The site on this DUF4262 domain-containing protein from Gammaproteobacteria posed a mixed chemical problem. A binder had to cover hydrophobic side chains on helices and strands while also satisfying exposed backbone groups and nearby acidic residues. All structures and outcomes here are model predictions, plausible but never checked by experiment.

Target sequence: MFMESMPTGFVVPPAETQQDSLILEQIKKVGWYNLHIGQEDNQAAFSFSIGHFQQHNHPELILVGLPAEVANQLLNIAVVKIVGAKERLEPYKKYDDFTEGLAVAFIPVELDFYRDYLGYANWYYGGLPKPYPVLQMVWPDREGYFPWEAEFDTSFKQAQPLLGFGPNKP

Starting minibinder: MSRRRSRLIAWLLRMLVENGFDPVEEMIKEFLSGSSPADEELLVVLRIIQRIKAQFSEQLQRSDEEIRERNRGGKRRRRR

The 80-residue binder met the target with four helices, and it served as the current lead when the run began.

## Candidate 1

Q59R and R68A left predicted affinity about unchanged. In helix 3, binder Gln59 had hydrogen-bonded to target His36 and the Asn34 backbone, whereas arginine only grazed His36. In helix 4, Ala68 still touched target Ile37 but gave up arginine's salt bridge to Glu40 and hydrogen bond to the Gly38 backbone. The contacts did not explain why these losses were tolerated.

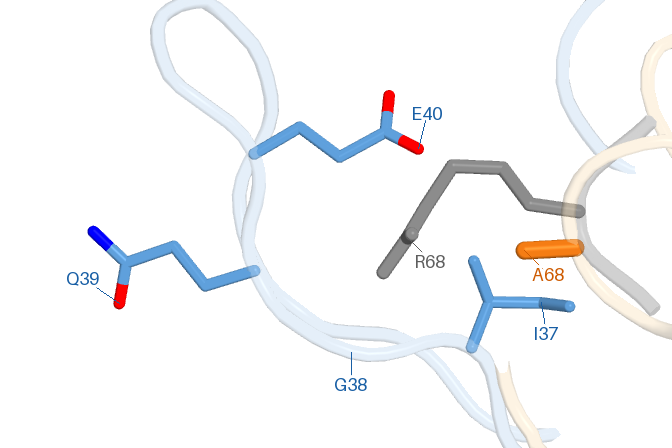
R68A beside target Ile37, Gly38 and Glu40, with the old side chain gray, the new one orange and target residues blue. Throughout, dashed lines are the polar contacts of just the one model drawn; the text goes by what most predictions agree on, which may be fewer bonds.

## Candidate 2

R62T with N71H was predicted to be harmless, though no help. Binder loop residue 62 moved from target Leu22 to Gln19. In helix 4, Asn71 had hydrogen-bonded to the target backbone at Tyr117, Gly119 and Tyr120. Histidine bonded at Asp116 and Gly119 and still packed on Ile37 and Phe48, suggesting that either polar side chain could serve this pocket.

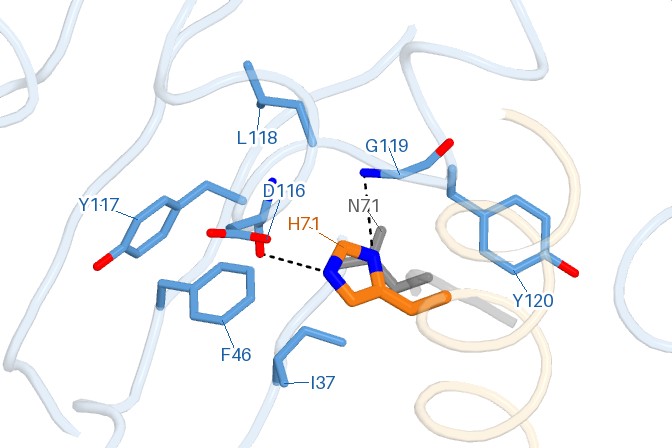
N71H among target Ile37, Phe46 and the stretch from Asp116 to Tyr120.

## Candidate 3

With I9L and I52V, the binder was about as likely to bind, by the model. Residue 9 in helix 1 shifted from target Gly84 to Ala85, and the smaller Val52 in helix 3 kept isoleucine's contacts with target Trp32 and Asn76. Both mutations preserved aliphatic character, and neither was kept.

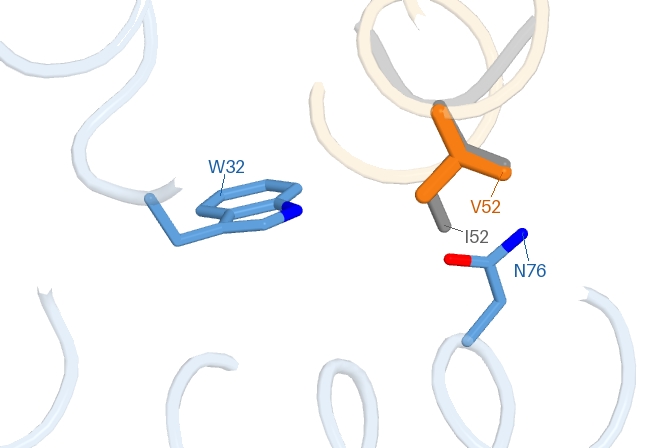
I52V next to target Trp32 and Asn76.

## Candidate 4

L16K and E58S were predicted to destabilize the complex. Binder Leu16 in helix 1 had rested on target Ile77, and Glu58 in helix 3 had hydrogen-bonded to target Gln26. The mutant could not be placed reliably, so its contacts were unknown. A charge against a hydrophobic surface could have been costly, as could the shortened polar side chain.

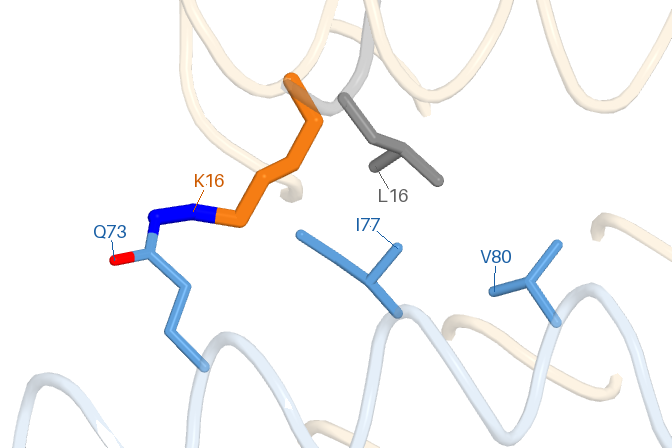
L16K with target Gln73, Ile77 and Val80.

## Candidate 5

Predicted affinity held steady with E18L and R77Y. Binder Leu18 in helix 1 packed against target Glu100, which the glutamate had only brushed, but binder Val17 lost its own contact there, perhaps making an even trade. Position 77, in the binder's tail, had no lasting target contact in either form.

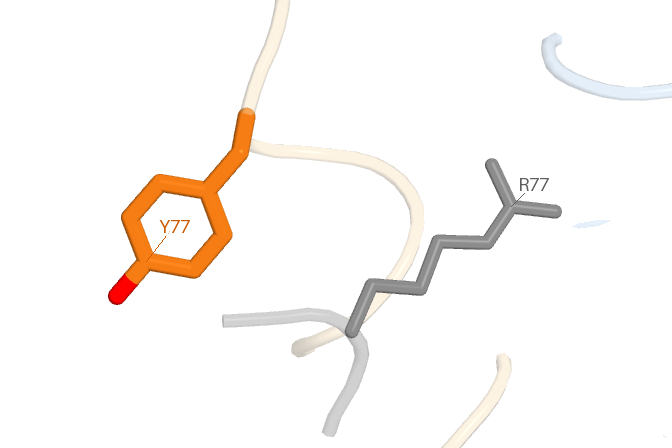
R77Y, with the old binder laid onto the new pose and no target residue near enough to draw.

## Candidate 6

L13I and I52M increased predicted affinity. Binder Ile13 in helix 1 lay on target Val80 and Lys81, as leucine had. Met52 kept target Asn76 and reached Val79 in place of Trp32, which binder Ile48 picked up. Binder Phe56 and Gln59 also gained packing on target Ala68 and Leu35, respectively. The long, flexible methionine may have let helix 3 settle more closely, although its effect was not isolated. This candidate became the current lead.

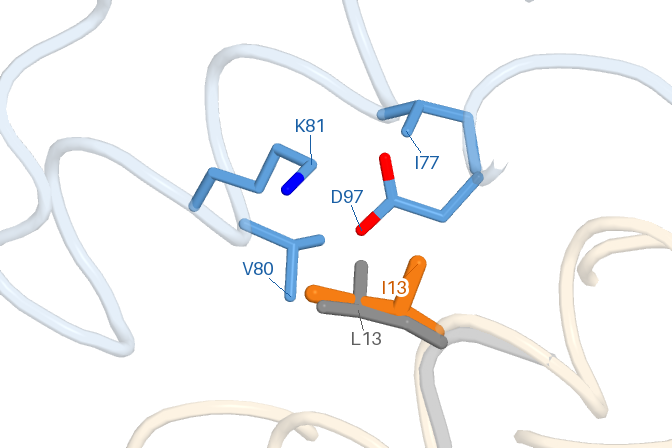
L13I among target Ile77, Val80, Lys81 and Asp97.

## Candidate 7

R68K and G73Q made no real difference to predicted stability. Binder Lys68 preserved the packing on target Ile37 and the salt bridge to Glu40, while its backbone hydrogen bond moved from Gly38 to Gln39. One long cation apparently stood in for another. Binder loop position 73 made no sustained contact before or after.

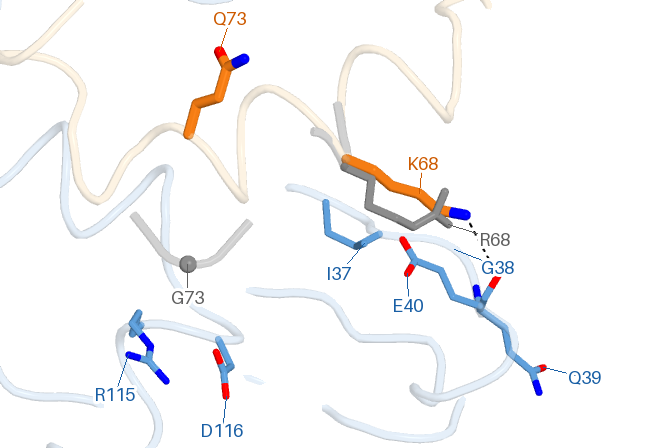
R68K and G73Q with target Ile37 through Glu40, Arg115 and Asp116.

## Candidate 8

R62F with I67L was predicted to be helpful. In the current lead, binder Arg62 had hydrogen-bonded to target Tyr33; phenylalanine instead lay against Gln18, Gln19 and Leu22 at the start of a target helix. In helix 4, Leu67 traded isoleucine's packing on target Leu35 for glancing contacts spread from Gln19 to Tyr120. Binder Leu12 also gained target Val80. The ring's nonpolar face plausibly suited that helix, but the credit belonged to the pair, and both mutations were carried forward.

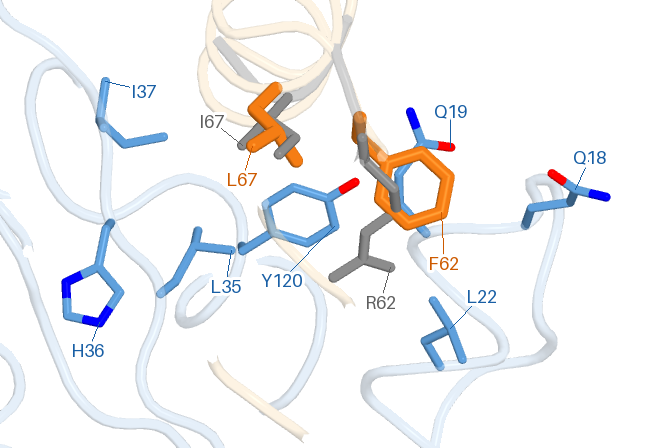
I67L and R62F near target Gln18, Gln19, Leu22, Leu35 and Tyr120.

## Candidate 9

E58I and R68S lowered predicted affinity. Binder Ile58 packed on target Leu22 and Gln26, where glutamate had only skimmed Leu22. Ser68 hydrogen-bonded to target Glu40 but lost the salt bridge, the Gly38 backbone bond and the Ile37 packing. Helix 1 also lost contact with target Gly84. Since alanine had been tolerated at 68, the missing charge alone was an incomplete explanation.

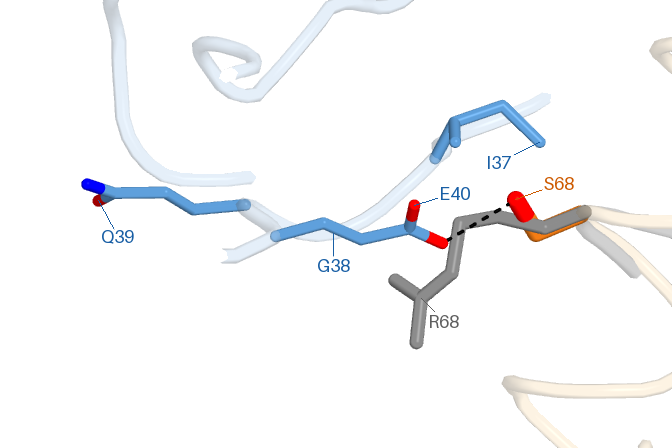
R68S beside target Ile37, Gly38, Gln39 and Glu40.

## Candidate 10

The model rated the binder with L67I and R68Y less likely to bind. Restoring binder Ile67 recovered packing on target Leu35. Tyr68 covered target Ile37 and Glu40 but made neither the salt bridge nor the backbone bond. The cost could have come from this bulky neutral ring, from undoing part of the previous gain, or from both.

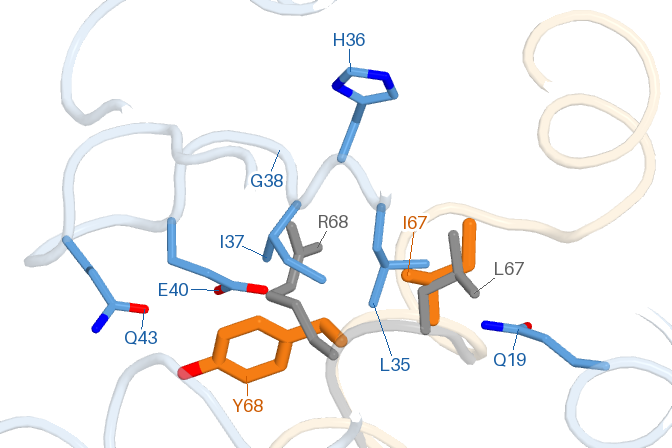
R68Y and L67I with target Gln19, Leu35, Ile37 and Glu40.

## Candidate 11

R51W and Q59F, both in helix 3, were predicted to be neutral. Binder Trp51 packed on target Val30 and Trp32, giving up arginine's hydrogen bond to Gln26 but removing a positive charge near Lys29. Phe59 kept glutamine's packing on target Leu35 and His36 without its bond to the His36 backbone. The gains and losses may have cancelled, and the current lead stood.

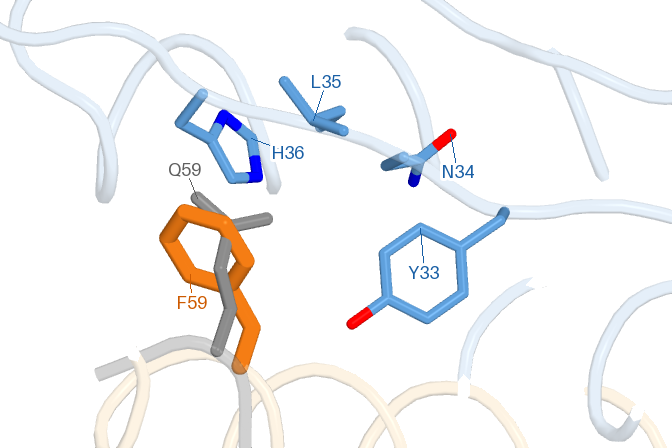
Q59F against the target strand from Tyr33 to His36.

## Candidate 12

V17Y and F21R sharply decreased predicted affinity. Binder Val17 in helix 1 had nestled among target Ile77, Phe98, Thr99 and Glu100. Tyrosine left that cluster, touching Gln73 and hydrogen-bonding to Asn76. In helix 2, Phe21 had covered those same target amides, whereas Arg21 found no stable partner. Probably the tyrosine was too large for valine's place and the arginine a poor substitute for a flat ring, though their shares could not be separated.

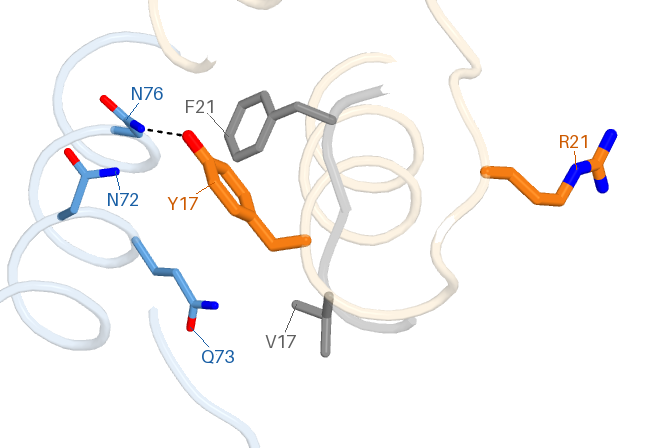
V17Y and F21R near target Asn72, Gln73 and Asn76, with the old binder laid onto the new pose.

## Candidate 13

F56Y with R70P was predicted to be harmful. In helix 3, binder Tyr56 kept target His36 and Asn72 but lost phenylalanine's contacts with Ala68 and Glu69. Pro70 packed on target Tyr120 and Trp123 but forfeited arginine's salt bridges to Glu16 and Asp20. Proline, lacking a backbone NH, may also have strained helix 4.

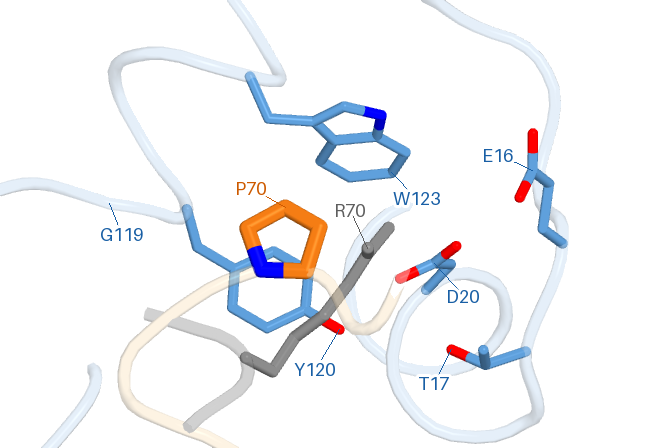
R70P with target Glu16, Asp20, Tyr120 and Trp123.

## Candidate 14

Q55R and F62Y were predicted to destabilize the complex severely. Binder Gln55 in helix 3 had hydrogen-bonded to the target strand's backbone at Asn34. Arginine spread across Gln26, Val30, Trp32 and Tyr33 without that bond. Tyr62 bonded to the target Gln19 backbone but no longer packed on Gln18 or Leu22. Candidate 1 had lost the Asn34 bond harmlessly, so arginine's bulk and charge, or the altered ring packing, may have mattered more.

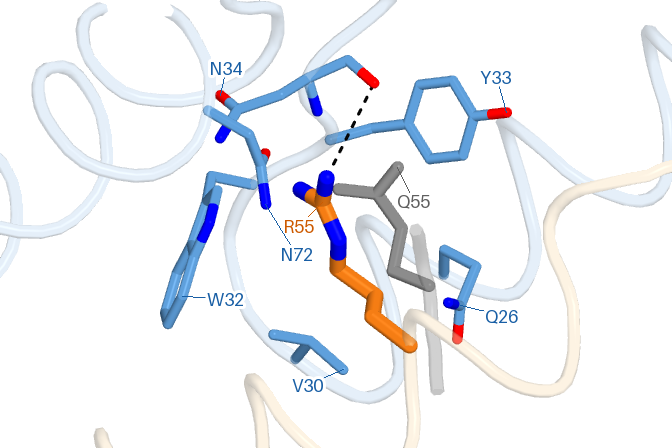
Q55R among target Gln26, Val30, Trp32, Tyr33 and Asn34.

## Candidate 15

Predicted affinity fell with E66Y and L67F in helix 4. Binder Tyr66 packed and made a backbone hydrogen bond at target Gln19, which glutamate had hardly reached. Phe67 pressed on target Gln19, Ile23, Leu35 and Tyr120, where leucine's touch had been light. These local gains did not explain the decline, but binder Leu12 lost target Val80 and Arg51 its bond to Gln26, hinting that the rings shifted the binder.

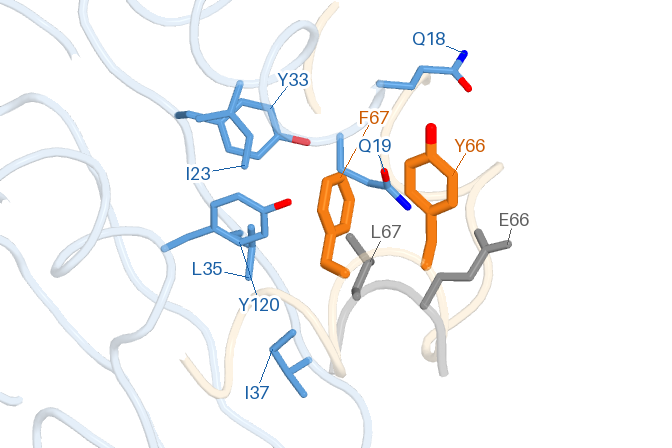
L67F and E66Y near target Gln19, Ile23, Leu35 and Tyr120.

## Candidate 16

F62L and R68L made binding less likely, by the model. Binder Leu62 touched target Gln19 and Ile23 but left Gln18 and Leu22. Leu68 retained only packing on target Glu40, which set a nonpolar group against a carboxylate and gave up Ile37 and Gly38. Either mutation could have accounted for the decline.

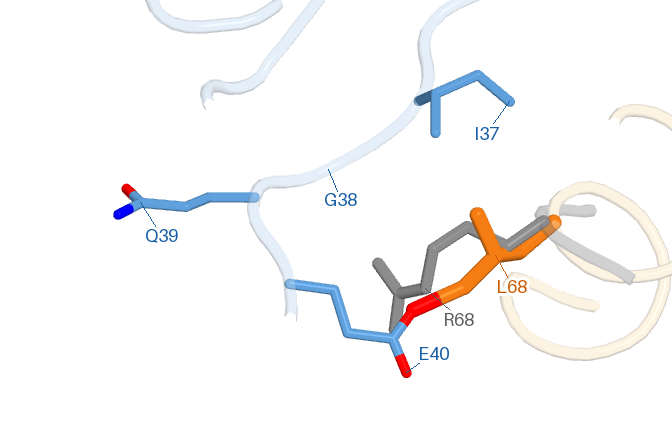
R68L beside target Ile37, Gly38, Gln39 and Glu40.

## Candidate 17

Q59N and D64S were predicted to stabilize the complex. Binder Asn59 kept glutamine's packing and backbone hydrogen bond at target His36 while releasing Leu35, and binder Gln55 gained packing on target Asn34. Residue 64 in helix 4 only brushed target Gly38 in either form. The shorter amide may have fitted the strand better, or removing an acid may have helped near target Glu40, but the contacts changed too little to say. Both mutations were kept.

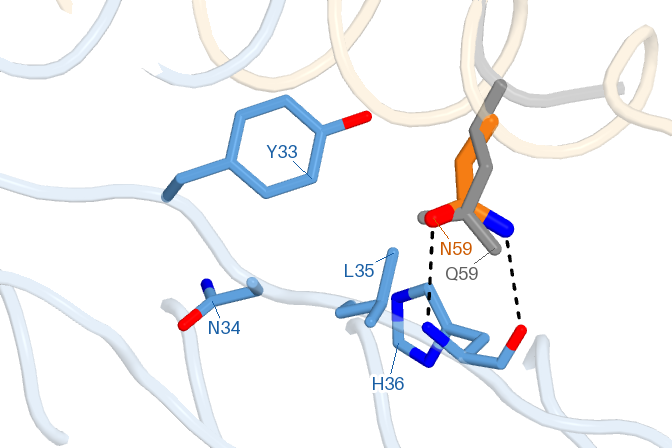
Q59N alongside target Tyr33, Asn34, Leu35 and His36.

## What the target wants

Candidate 17 was the best design overall, carrying L13I, I52M, Q59N, R62F, D64S and I67L. Its predicted affinity was far higher than the starting binder's, and its interface was modelled with confidence.

Final sequence: MSRRRSRLIAWLIRMLVENGFDPVEEMIKEFLSGSSPADEELLVVLRIIQRMKAQFSENLQFSSEELRERNRGGKRRRRR

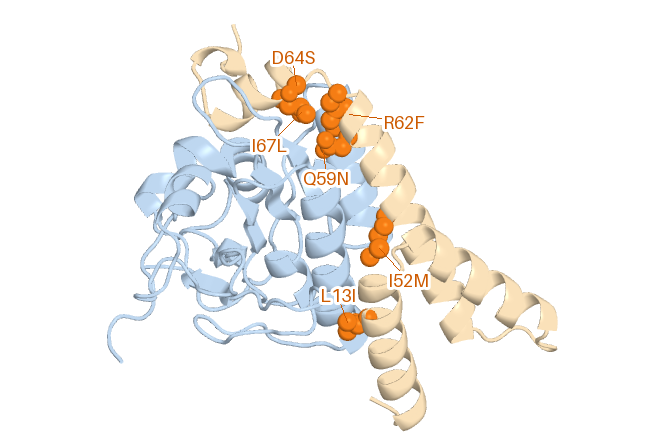
The final complex, with the target pale blue, the binder pale orange and side chains that differ from the start as orange spheres.

Because mutations came in pairs, preferences at single positions remained inferences. The predictions favored aliphatic side chains at binder positions 13, 16 and 17, facing the target surface around Ile77, Val80 and Phe98. They favored Phe21, Met52 and Phe56 along the target helix from Ala68 to Val79, and Phe62 with Leu67 around target Gln19, Leu22 and Leu35.

Exposed target backbone was best served, in the model, by binder amides: Gln55 at Asn34, Asn59 at His36, and Asn71 at Tyr117, Gly119 and Tyr120, where histidine was also tolerated. Binder Arg68 and Arg72 paired with target Glu40. Arginine or lysine looked safest at 68, since serine, tyrosine and leucine all appeared in candidates predicted to be weaker, although alanine did not.

The predictions argued most strongly against combining a large ring at binder position 17 with a charge at 21, or arginine at 55 with tyrosine at 62. They also disfavored the pairs that brought lysine to 16, proline to 70, or rings to both 66 and 67, even where new contacts formed.